A site built mostly from helices, with greasy side chains lying among charged and polar ones, poses an awkward chemical problem. A binder has to cover the nonpolar surface without stranding charges away from water. The target here was the CRISPR-associated endonuclease Cas2 from a Candidatus Aenigmatarchaeota archaeon, and the binder was a nanobody. Every structure and binding outcome below was computed, and none was measured.

Target sequence: MEFIMVFDIPREKGSVQRQVSRLLAKTGAKQIQRSVWKSRELQELIDISSFIRKSGGDARILEERFVF

Starting nanobody: EVQLVESGGGLVQPGGSLRLSCAASGFTLGNRKVAWFRQAPGKEREFVAESFRSSLAFYGASVVGRFTMSRDDSKNTVYLQMNSLRAEDTAVYYCAATPQAYGSSNFDYWGQGTLVTVSS

Co-folded model of the target and the binder:
């Protein structure tokens, strides 16, 4: 099962953005768009989204489903 | 009795290093989220670092690149390696842990703190 994290980090929080991007890449997540990443590792996405929200950003985790 | 006990604080010169320890007793840290916070006199408590599962850690902007978390499960202990210390790092450092391995962002367990003073 694949999950999609969609997030928004304020521009002034560059350190948060860099840490998030680095960890997502390290954990094998695949970038779909600038702030949209796909991963099978739900718990890692939850932990990263928690950090984003604590830092003043927003994040959502969605379940990927094919309509077709 | 459930306890978190911080240690390793002390007086250090600017540019120096210290390693803080946070030992848990009465429960297993396991996969719980563990965090370090600090509070300088007259200031609000500041997030320093957090880890969940031994492979991931996040850091506050003021310490990223200088501080590193690590965990030793055999000793039920988490460490904070603090390098390139500055006067602004002077604070009481607190260790905190979540009540469960996942699903919680609330830190219910807190230590009493260990004082770090960075001064020439």
């Amino acid at each position: 099962m694949e999950f999609i994290m969609v997030f928004d980090i304020p521009r002034e929080k560059g350190s948060v953005q860099r840490q998030v991007s680095r960890l997502l890449a390290k954990t094998g997540a695949k970038q779909i768009q600038r702030s949209v990443w796909k991963s099978r590792e739900l718990q890692e996405l939850i932990d990263i989204s928690s950090f984003i929200r604590k830092s003043g950003g927003d994040a959502r985790i969605l379940e990927e489903r094919f309509v077709f | 009795e459930v306890q978190l006990v911080e240690s390793g604080g002390g007086l250090v010169q600017p540019g120096g290093s210290l390693r803080l320890s946070c030992a848990a007793s009465g429960f297993t840290l396991g996969n719980r989220k563990v965090a370090w916070f600090r509070q300088a006199p007259g200031k609000e408590r500041e997030f320093v670092a957090e880890s969940f599962r031994s492979s991931l850690a996040f850091y506050g902007a003021s310490v990223v690149g200088r501080f590193t978390m690590s965990r030793d499960d055999s000793k039920n202990t988490v460490y904070l390696q603090m390098n390139s210390l500055r006067a602004e790092d002077t604070a009481v450092y607190y260790c905190a842990a979540t009540p469960q391995a996942y699903g919680s962002s609330n830190f219910d367990y807190w230590g009493q703190g260990t004082l770090v003073t960075v001064s020439s």

Numbering runs sequentially along each chain, without an antibody scheme. Edits are always in the binder, and each mutant was compared with the reference, the best design up to that point. The starting nanobody could not be placed reliably on the target, so its residues had no assignable contacts.

## Mutant 1: all three loops

The edits were G to S at position 30 in CDR1, S to P at position 54 in CDR2, and N to D at position 106 in CDR3. The combination was computed to be unfavorable, and the pose remained uncertain.

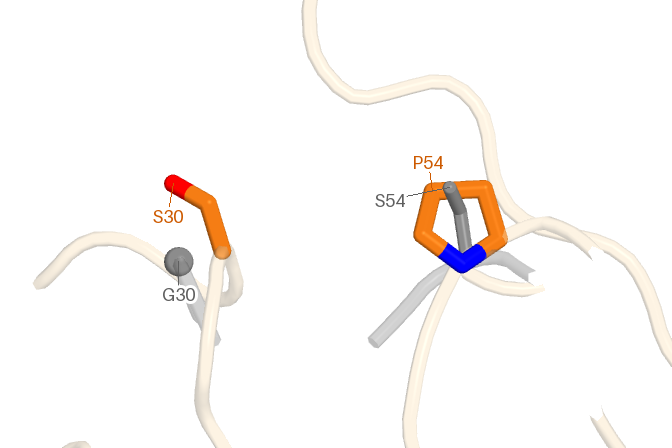
G to S at 30 and S to P at 54, with no target residue close enough to draw; close-ups show old side chains in gray, new ones in orange and target residues in blue. These views use one predicted model apiece and draw its polar contacts as dashes; a bond that most other predictions lack is treated as absent in the text.

## Mutant 2: two tyrosines

Y to L at position 59 in CDR2 and Y to T at position 102 in CDR3 removed two aromatic rings. This was a poorer predicted binder, with no dependable pose to explain why.

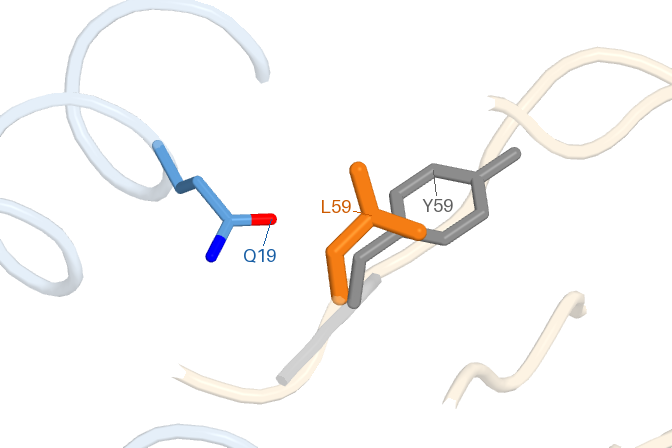
Y to L at 59, with target Q19.

## Mutant 3: positions 56 and 59

Within CDR2, L to I at position 56 moved a branch toward the backbone, and Y to A at position 59 left only a methyl group. The pair was expected to hurt, and placement stayed unresolved.

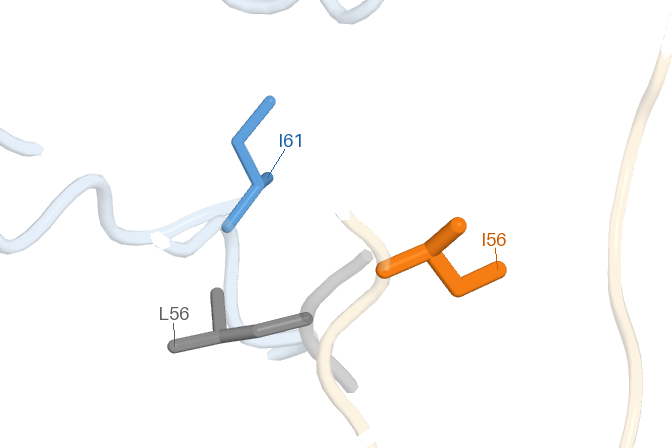
L to I at 56, with target I61 and the old binder overlaid on the new pose.

## Mutant 4: polar groups in CDR2

L to N at position 56 and Y to R at position 59 came with S to V at position 105 in CDR3. The mutant was predicted to bind more weakly, again without trustworthy contacts.

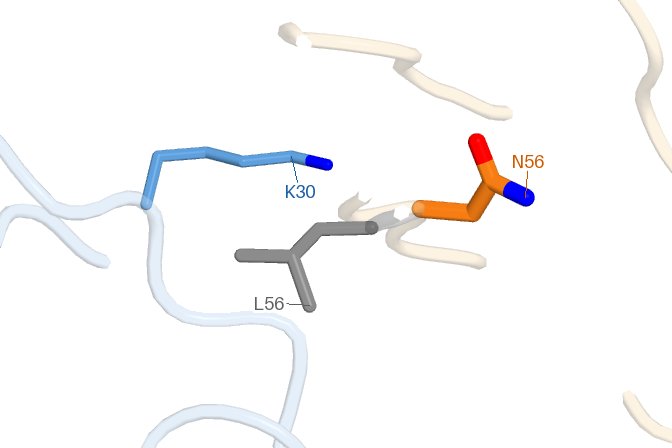
L to N at 56, with target K30 and the old binder overlaid on the new pose.

## Mutant 5: a leucine and an acid

F to L at position 52 and L to D at position 56 removed a ring from CDR2 and added a negative charge. Predicted binding was about the same, and the reference stayed. With neither design reliably docked, this said little about tolerance for the charge.

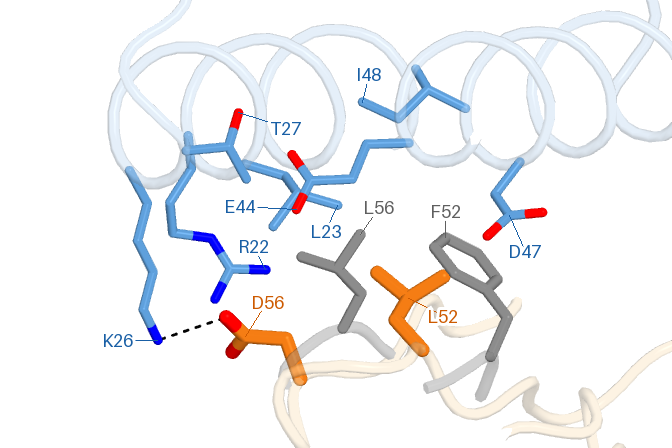
F to L at 52 and L to D at 56, with target residues including L23, K26, D47 and I48.

## Mutant 6: positions 59, 102 and 105

Y to S at position 59 accompanied Y to P at position 102 and S to L at position 105. Together they were computed to be unfavorable, and no clear binding mode emerged.

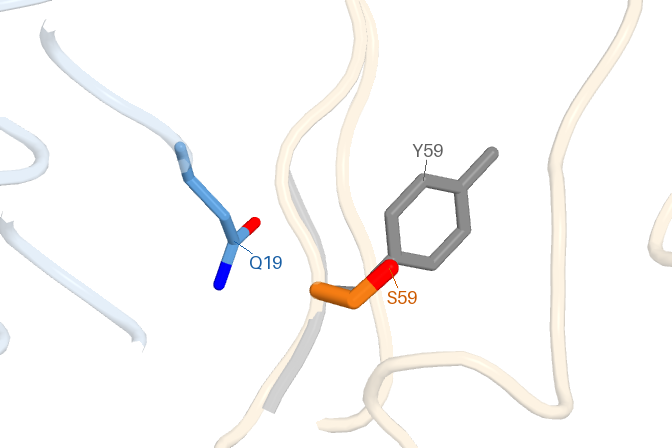
Y to S at 59, with target Q19.

## Mutant 7: isoleucine at 58

F to I at position 58 replaced a flat CDR2 ring with a side chain that branches beside the backbone. It was expected to hurt, and the nanobody's position stayed ambiguous.

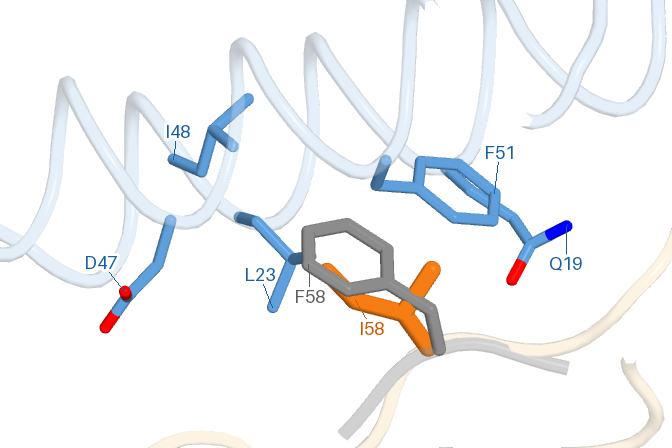
F to I at 58, with target Q19, L23, D47, I48 and F51.

## Mutant 8: leucine at 52

F to L at position 52 now appeared alone. It was computed to be roughly neutral, left the pose unsettled and was not kept.

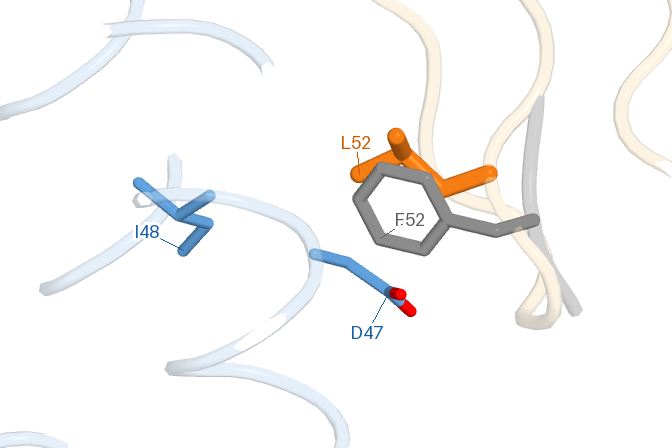
F to L at 52, with target D47 and I48.

## Mutant 9: a hydroxyl and an amide

F to Y at position 52 added a hydroxyl, while Y to N at position 59 traded a ring for an amide. The result was a poorer predicted binder, with no firm contacts to implicate either edit.

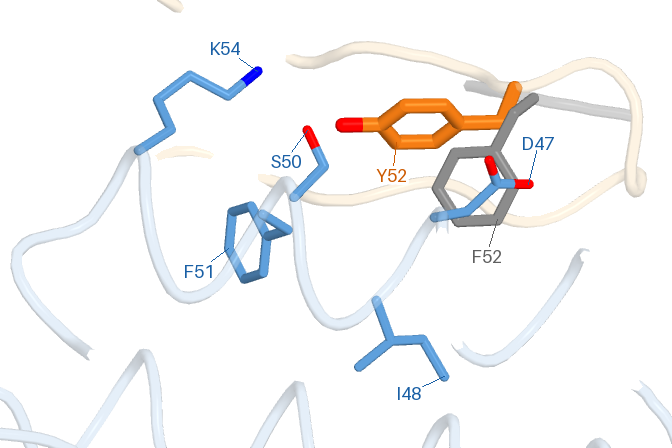
F to Y at 52, with target D47, I48, S50, F51 and K54.

## Mutant 10: leucine at 58

F to L at position 58 kept the residue hydrophobic but made it smaller. This mutant was predicted to bind more tightly and became the reference.

The nanobody now had a credible pose, with its L58 nestled against target L23 and F51. Since isoleucine had been computed to be unfavorable here, greasiness alone was apparently not enough. Leucine branches one carbon farther out, and may fit this helical surface better than either isoleucine or a rigid ring.

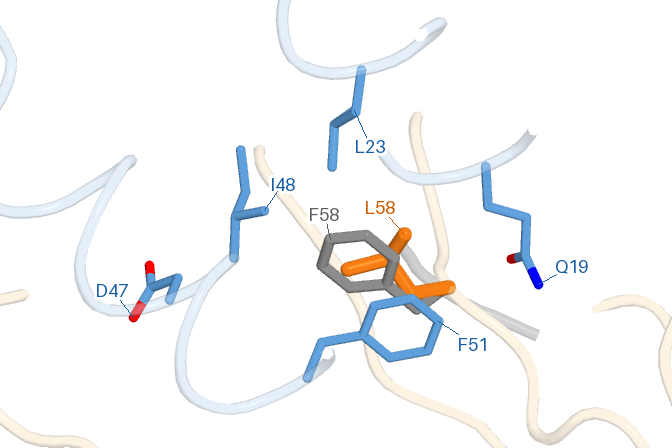
F to L at 58, with target Q19, L23, D47, I48 and F51.

## Mutant 11: an isoleucine and two arginines

The edits were L to I at position 56, Y to R at position 59 and G to R at position 103 in CDR3. Binder L56 had rested on target L23, while the backbones of binder Y59 and G103 had hydrogen-bonded to target Q19 and Q43, respectively.

The mutant was predicted to bind much more weakly and lost its defined pose. Long, charged side chains may have disturbed those close backbone approaches, although no edit could be singled out.

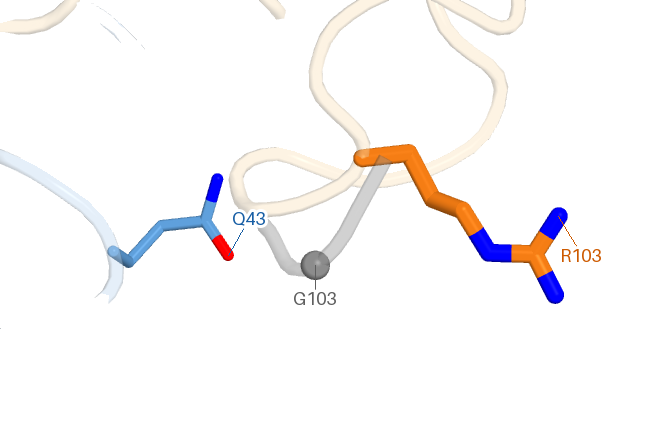
G to R at 103, with target Q43 and the mutant overlaid on the reference pose.

## Mutant 12: two positive charges

E to K at position 50 in CDR2 came with S to R at position 105. Binder E50 had formed a salt bridge with target K54, and binder S105 had grazed target S50.

The pair was expected to hurt, and the docking became unreliable. Repulsion between the new lysine and target K54 was a plausible cause, though the arginine may also have contributed.

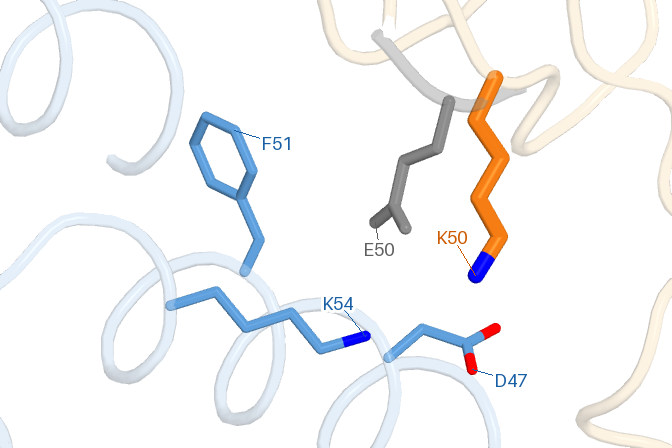
E to K at 50, with target D47, F51 and K54.

## Mutant 13: isoleucine and serine in CDR2

L to I at position 56 altered the residue lying on target L23. Y to S at position 59 shrank the one whose backbone bonded to target Q19.

This was a far poorer predicted binder, with no settled pose. Serine can offer the same backbone bond, so that contact did not explain the loss. The tyrosine ring may have helped hold the loop in shape, but its removal was not isolated.

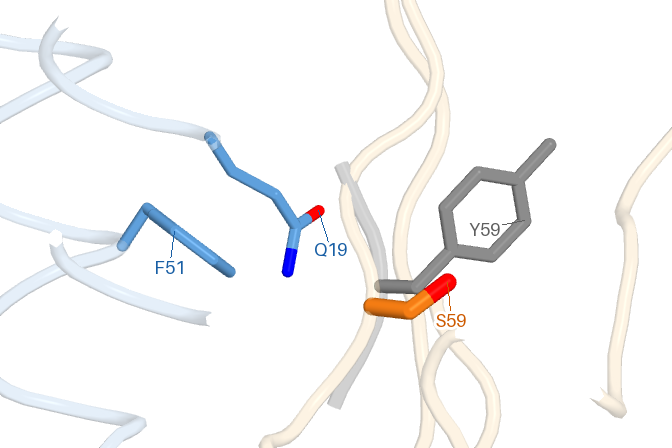
Y to S at 59, with target Q19 and F51.

## Mutant 14: positions 53, 102 and 104

R to V at position 53 in CDR2 joined Y to S at position 102 and S to H at position 104 in CDR3. Binder R53 had made a salt bridge with target E44, Y102 had brushed target Q43, and S104 had no lasting partner.

The set was computed to be unfavorable. Binder V53 still touched target E44, while the CDR3 contacts were essentially unchanged. Leaving that acid beside a nonpolar group instead of a countercharge was the likeliest cost.

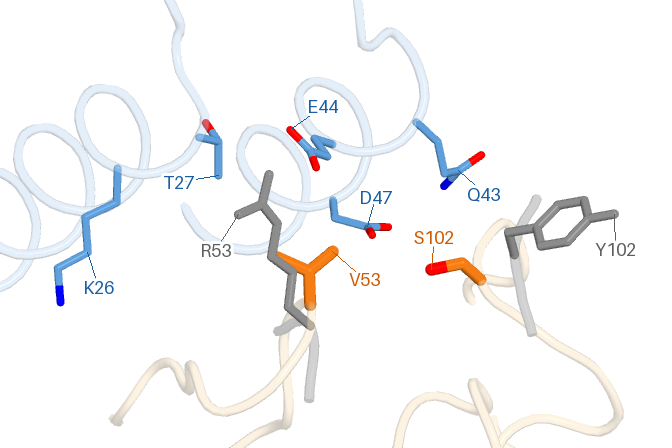
R to V at 53 and Y to S at 102, with target K26, T27, Q43, E44 and D47.

## Mutant 15: two isoleucines

L to I at position 56 was paired with S to I at position 105. The leucine had leaned on target L23, and the serine had only skimmed target S50.

The mutant was a better predicted binder, and both edits entered the reference. Binder I56 touched target L23 and K26, and I105 sat against target S50. Binder F37, in the framework, and F107, in CDR3, gained contact with target K54, while binder F52 left target T27.

The extra bulk at 105 may have settled CDR3 against the helix, though the credit could not be divided. That I56 was accommodated here also made Y59 the stronger suspect in mutant 13.

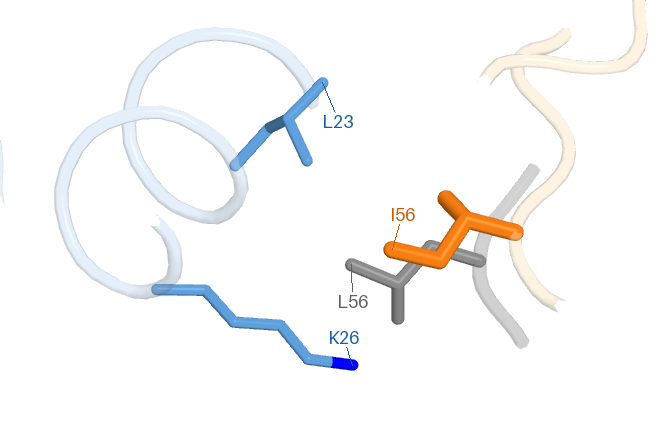
L to I at 56, with target L23 and K26.

## Mutant 16: glycine in CDR1

N to G at position 31 removed a side chain with no persistent target contact. Predicted binding hardly changed, and the edit was not kept. The glycine made no steady contact either, and binder I56 slipped off target L23 without an evident cost.

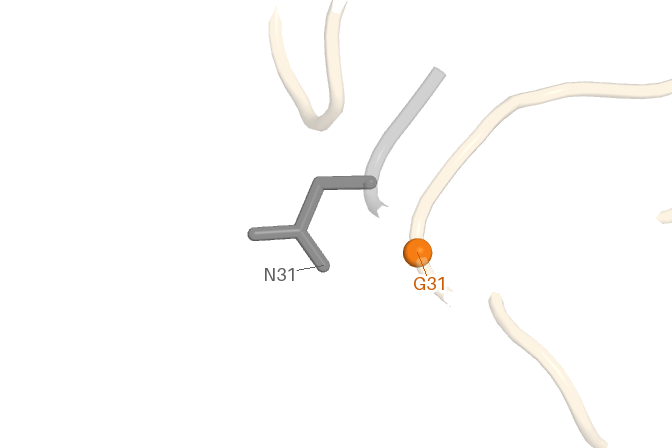
N to G at 31, with no target residue close enough to draw.

## Mutant 17: exchanging prolines and a glycine

S to P at position 54 came with P to K at position 99 and G to S at position 103. Binder S54 and P99, the latter in CDR3, had no regular partners, and G103 by now only brushed target Q43.

The trio was computed to be favorable and became the reference. Contacts at these positions stayed the same and did not explain the gain. Proline and glycine strongly affect backbone freedom, so loop shape may have mattered.

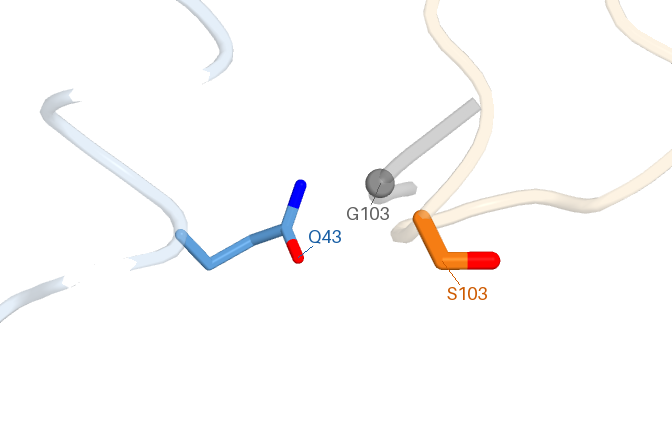
G to S at 103, with target Q43.

## Mutant 18: glycine at 105

I to G at position 105 removed the side chain resting on target S50. The mutant was predicted to bind far more weakly and was dropped.

Binder G105 had no steady contact, binder F107 lost target K54, and binder R53 lost a salt bridge with target D47. This lone edit suggested that the isoleucine supported the wider interface, through its bulk, its restraint on the loop, or both.

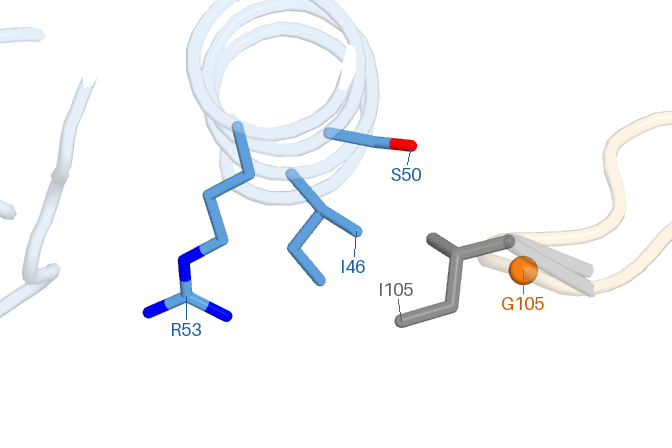
I to G at 105, with target I46, S50 and R53.

## The final design

Mutant 17 was the best overall, a far better predicted binder than the start, with a confidently modelled interface. It carried P54, I56, L58, K99, S103 and I105.

Final nanobody: EVQLVESGGGLVQPGGSLRLSCAASGFTLGNRKVAWFRQAPGKEREFVAESFRPSIALYGASVVGRFTMSRDDSKNTVYLQMNSLRAEDTAVYYCAATKQAYSSINFDYWGQGTLVTVSS

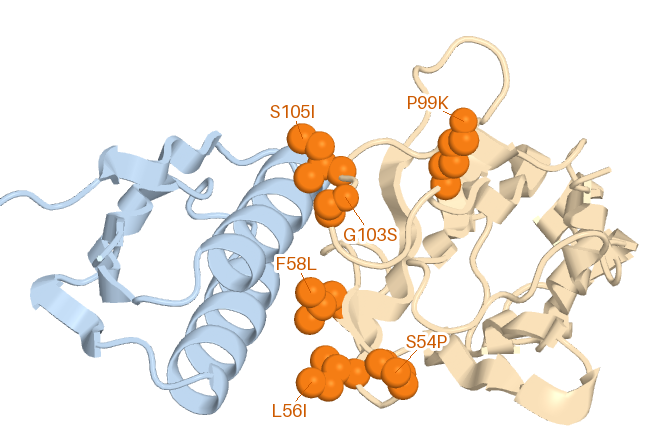
The final complex, with the target in pale blue, the binder in pale orange and side chains that differ from the start as orange spheres.

## What this target wants

The predictions favor a hydrophobic center with well-fitted side chains. Leucine at binder position 58 covered target L23 and F51, and isoleucine at 105 lay on target S50, the two choices best supported by single edits. Around them, binder I56 met target L23, and binder F52 met target L23, D47 and I48. Binder F37, F47 and F107 gathered around target K54, with F47 also reaching target F51.

They also favor complementary charges around that center. Binder K33 paired with target D47, binder R53 with target E44 and D47, and binder E50 with target K54. At the edge, the backbone of binder Y59 bonded to target Q19, and binder A61 touched target K13.

The predictions argue against phenylalanine or isoleucine at binder position 58 and glycine at 105. More tentatively, since these edits never came alone, they discourage reversing the charge at 50, removing it at 53, or replacing the tyrosine at 59.